Target, a transposase IS200-like domain-containing protein from Actinomycetota: MQCRGTRKSVFSVKYHVIWCPKYRRDVLGGPIRTGLEQIVGDVVAEFGGMVIERDTMPGHAHLLVELPPQVAVSQLVRIMKGRSSRLLRQEFAHLARMKCLWSPSWFVSTVGGASLGVVRRYVADQKFAAVRHEKAA

Starting design, a 69-residue minibinder: MEALFQKIRTYIKRLKADDVTDADLIDIEDTIEYSYQRIESGPLTEADRAKLYRLAIALTINFIHYIDQ

The site comprised a surface of target strands, including H16, I18, H60, H62, F107 and S109, bordered by loops carrying C20, R24 and S103 to W106. The binder met it with helices 2 and 3. All structures and outcomes described here came from computation, and none was measured. Each variant was compared with the template, the best design up to that point.

In round 1, I67K made no appreciable difference in the prediction. I67, on binder helix 3, had rested against target S105, which the lysine only grazed. The position seemed to contribute little, since it tolerated a charge in place of a hydrophobic group. The starting design remained the template.

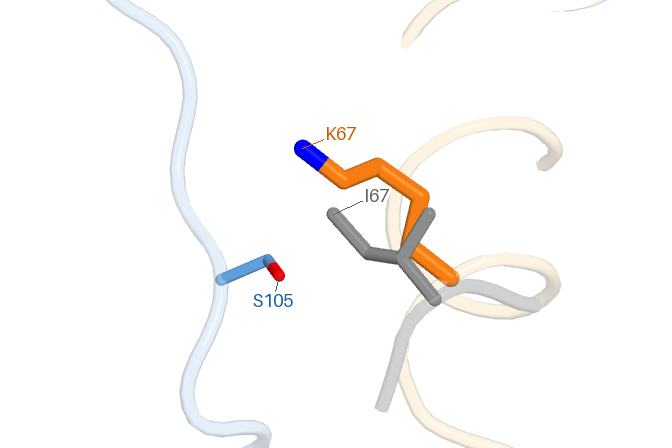
I67K beside target S105, with the old side chain in gray, the new one in orange and the target in blue. Dashes in these pictures mark polar contacts in a single prediction; some don't hold up in repeat predictions, and the text doesn't count them.

Round 2 introduced I61V, which outperformed the template in silico and replaced it. Both side chains at this helix 3 position contacted target C20 and H60, but the binder shifted, and its Y53 exchanged a hydrogen bond to target H16 for one to H62. Valine, one carbon smaller, may have let the helix settle more comfortably.

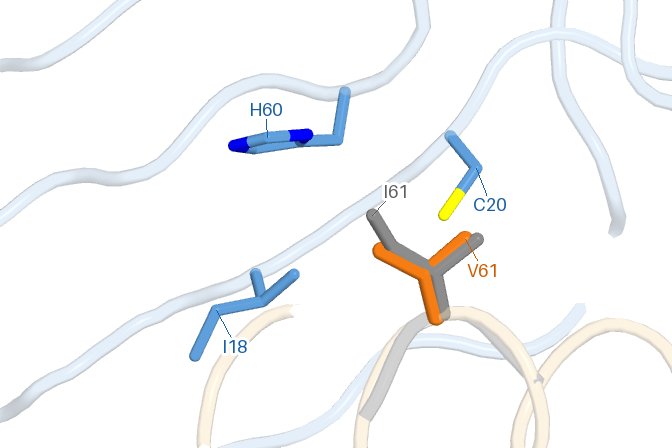
I61V with target I18, C20 and H60, the old binder superimposed on the new pose.

In round 3, I57T came out level with the template and was not kept. I57 on helix 3 had touched target H60 and H62, whereas threonine reached only H60. In the shifted pose, binder Y36 traded target F107 for H62, and binder Q37 hydrogen-bonded to the backbone of target T110, so gains may have offset losses.

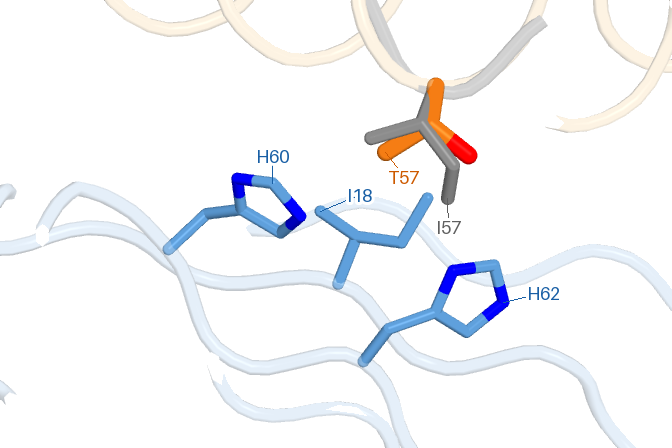
I57T with target I18, H60 and H62.

I32A, in round 4, came out ahead in the prediction and joined V61 in the template. Alanine on helix 2 kept the contact with target F107, while the binder moved and its E33 passed from target F107 to S109. The smaller side chain probably left more room for the aromatic ring.

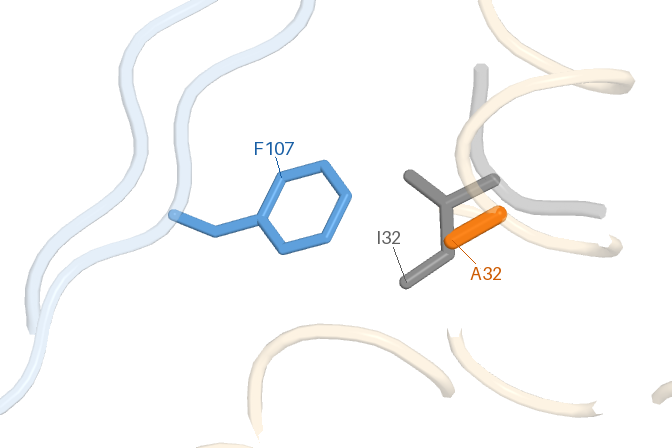
I32A beside target F107.

Round 5 tested Y36F, which was neutral in silico, and tyrosine stayed. Either ring at this helix 2 position lay against target H16, I18, F107 and S109, suggesting that the hydroxyl added little.

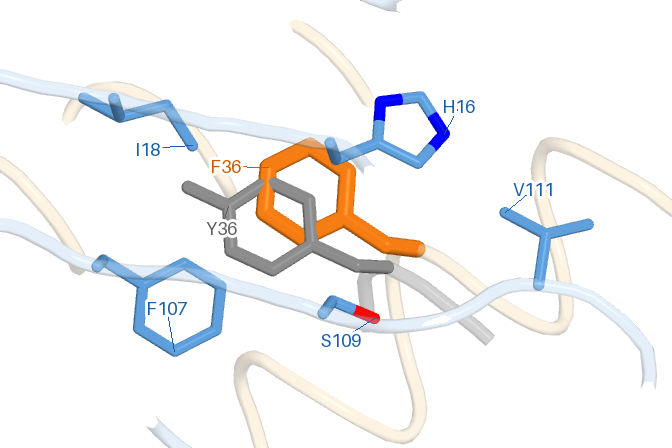
Y36F with target H16, I18, F107, S109 and V111.

In round 6, I64Y fell far behind in the prediction and was discarded. I64 on helix 3 had nestled among target I18, C20, S105 and W106. The variant could not be placed reliably, so its contacts were unknown, but a large, rigid ring plausibly did not fit that space.

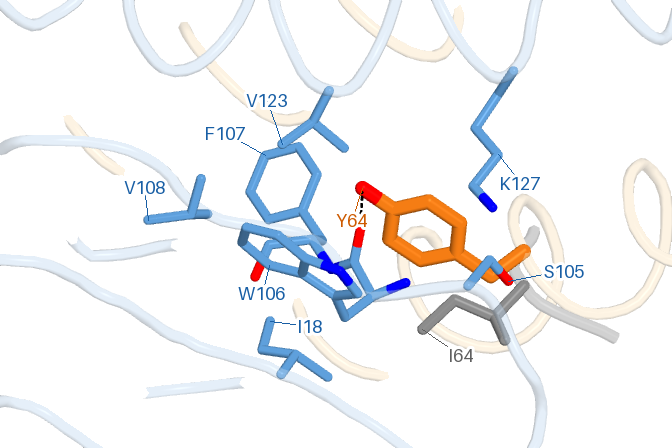
I64Y with target residues including I18, S105, W106 and F107.

Round 7 applied V61I, which underperformed the template by a wide margin in silico, so valine was retained. Isoleucine still met target C20 and H60, but the pose moved and binder E33 lost its hydrogen bond and packing with target S109. As in round 2, the extra carbon appeared to affect how the whole binder sat.

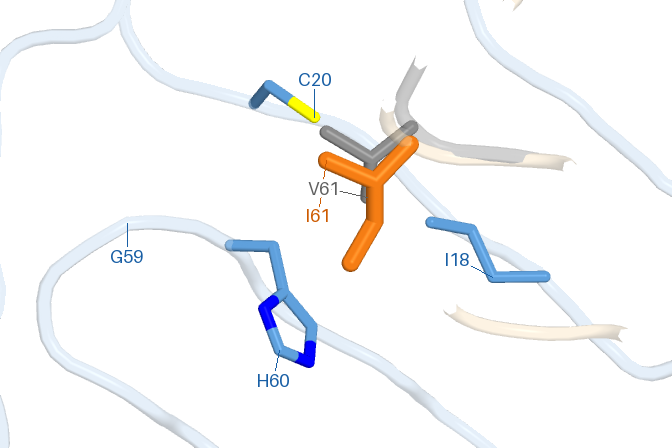
V61I with target I18, C20, G59 and H60.

The round 8 change, Y36N, was expected to hurt binding and was not adopted. Asparagine touched target H16 and hydrogen-bonded to S109, but no longer reached I18 or F107. A salt bridge between binder E40 and target K14 also disappeared. The new polar bond apparently could not replace the ring's coverage of hydrophobic surface.

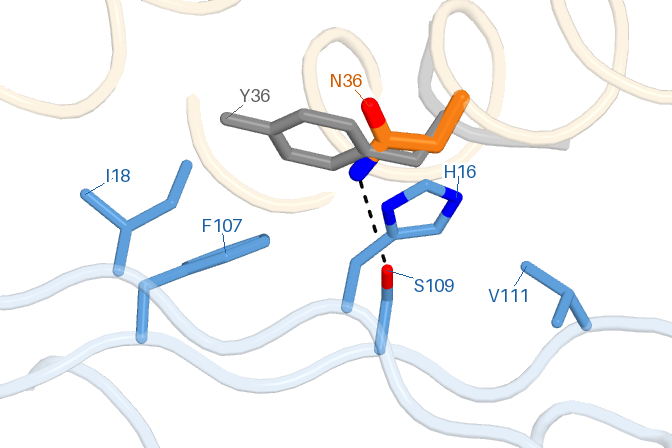
Y36N with target H16, I18, F107, S109 and V111.

In round 9, T60M came out far behind in the prediction, leaving the template unchanged. Like threonine, methionine on helix 3 contacted target I18 and F107. However, the binder shifted, separating its Y36 from target I18 and its E40 from target K14. The longer side chain may have acted as a wedge in a closely packed region.

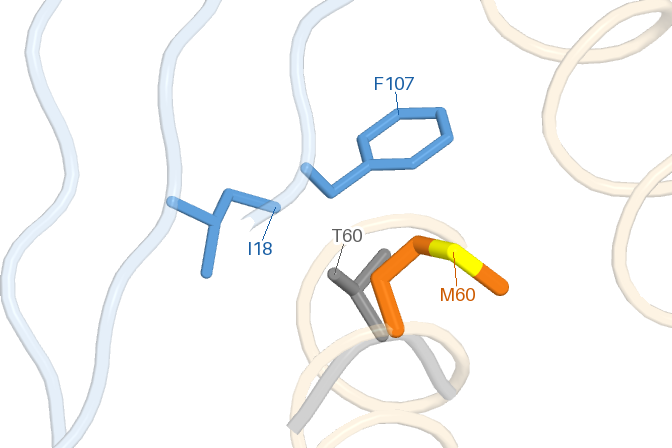
T60M with target I18 and F107.

Round 10 examined D68V, which was expected to hurt binding severely and was dropped. D68, at the end of helix 3, had hydrogen-bonded to target S103 and to both the side chain and backbone of S105, while lying against P104. Valine's side chain cannot form such bonds, which may explain why the variant had no dependable modelled position on the target.

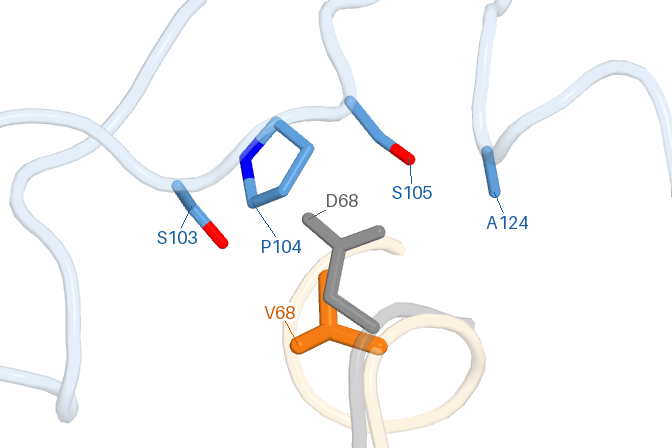
D68V, superimposed on the earlier design's pose, with target S103, P104, S105 and A124.

In round 11, D68S underperformed heavily in silico, and aspartate stayed. Serine kept hydrogen bonds to target S103 and S105 and lost only the packing against S105, while nearby binder residues gained contacts. The contacts therefore did not explain so large a drop. Together with round 10, the result suggested that the carboxylate's charge or geometry mattered.

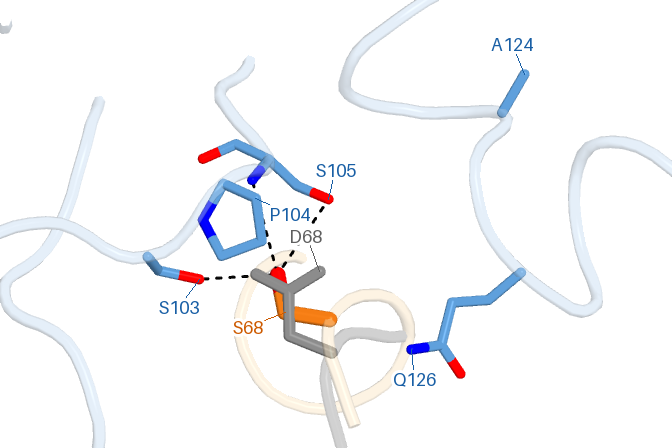
D68S with target residues including S103, P104 and S105.

Y36T, in round 12, trailed the template in the prediction and was set aside. Threonine held on to target H16 and S109 but lost I18 and F107, and binder E33 no longer packed against S109. Asparagine had given up the same hydrophobic partners and phenylalanine had kept them, pointing to the ring as the useful feature.

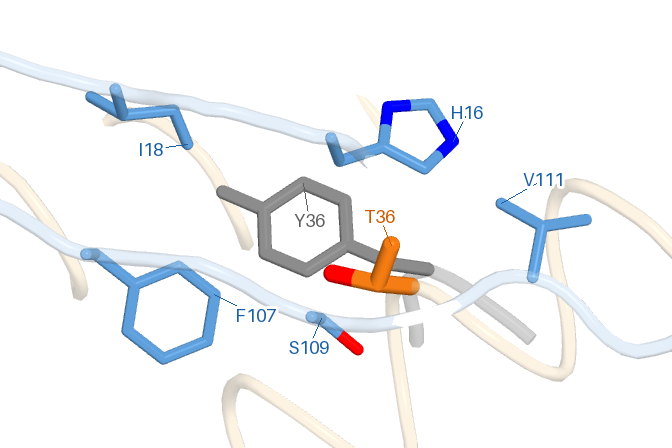
Y36T with target H16, I18, F107, S109 and V111.

Round 13 tested I57S, which underperformed in silico and was not carried forward. In this template, I57 contacted target I18, H60 and H62, and serine replaced that packing with a hydrogen bond to H62. Because threonine had been tolerated, albeit on an earlier template, the position seemed to need some branched bulk more than a wholly nonpolar side chain.

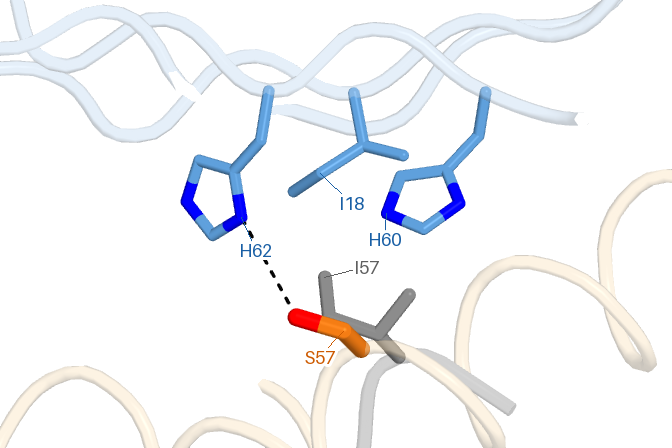
I57S with target I18, H60 and H62.

In round 14, Y53N came out behind in the prediction, so tyrosine remained. Y53 on helix 3 had hydrogen-bonded to target D55 and H62 and leaned against the latter. Asparagine scarcely reached H62 and was probably too short to serve the same role. Binder I57 also lost target I18, and the salt bridge from binder E40 to target K14 broke.

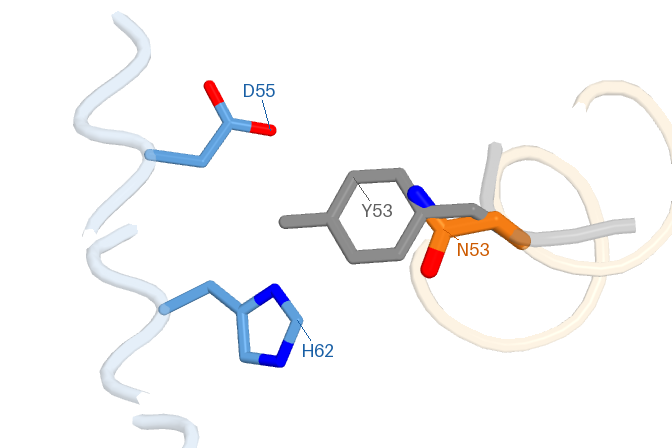
Y53N with target D55 and H62.

Round 15 introduced A32G, which was expected to hurt binding greatly and was rejected. Alanine had touched target F107, whereas the glycine variant gave no trustworthy arrangement of the complex. Removing the methyl group may have both eliminated that contact and destabilized helix 2. With isoleucine also less favored, the preferred size range looked narrow.

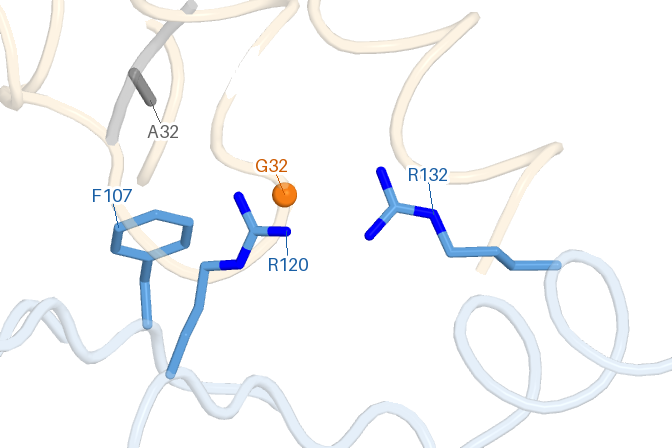
A32G, superimposed on the earlier design's pose, with target F107, R120 and R132.

In round 16, E33D outperformed the template in silico and was adopted. Aspartate on helix 2 preserved the hydrogen bond to target S109 but packed against R120 instead of S109. The shorter acid may have held that bond with less flexibility while sitting favorably near the arginine's positive charge. The salt bridge from binder E40 to target K14 was lost here too, suggesting that it was dispensable.

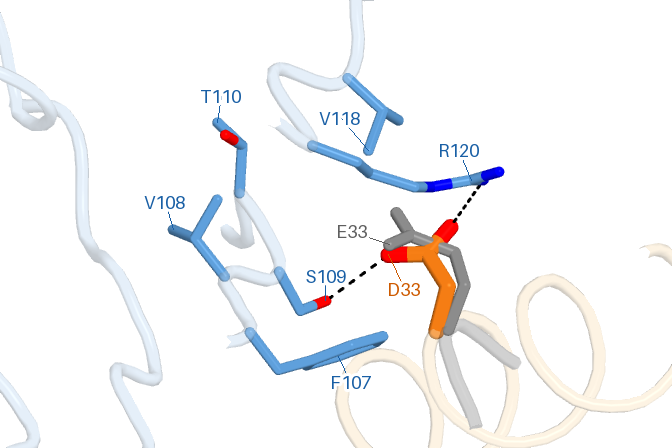
E33D with target residues including F107, S109 and R120.

The best design overall combined I32A, E33D and I61V: MEALFQKIRTYIKRLKADDVTDADLIDIEDTADYSYQRIESGPLTEADRAKLYRLAIALTVNFIHYIDQ

It came out far ahead of the starting design in the prediction, and its interface was modelled with confidence.

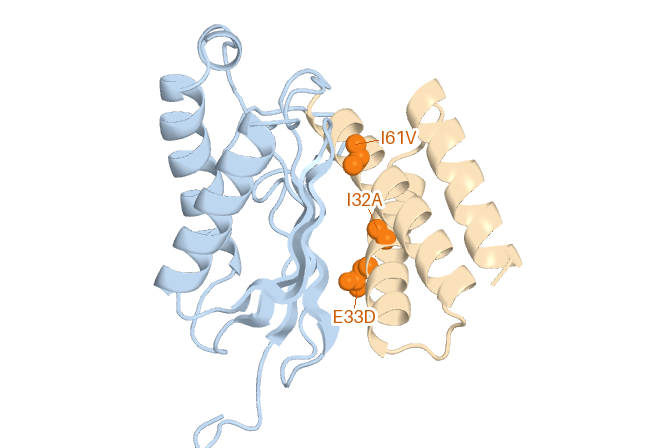
The whole final complex, with the target in pale blue, the binder in pale orange and the side chains changed by I32A, E33D and I61V as orange spheres.

Overall, the predictions favored a binder that covered target I18, C20 and F107 with closely sized side chains. On the binder, this meant alanine at 32 over isoleucine or glycine, threonine at 60 over methionine, valine at 61 over isoleucine, and isoleucine at 64 over tyrosine. Position 36 called for an aromatic ring, with or without a hydroxyl, and position 57 for a branched side chain such as isoleucine or threonine.

Around that core, the predictions favored specific polar groups on the binder: aspartate at 33 beside target S109 and R120, tyrosine at 53 reaching target D55 and H62, and especially aspartate at 68 against the target loop from S103 to S105. Binder position 67 tolerated lysine. The changes to avoid were added bulk at 32, 60, 61 or 64, glycine at 32, small polar residues at 36 or 53, serine at 57, and loss of the carboxylate at 68, even to a residue that could still form hydrogen bonds.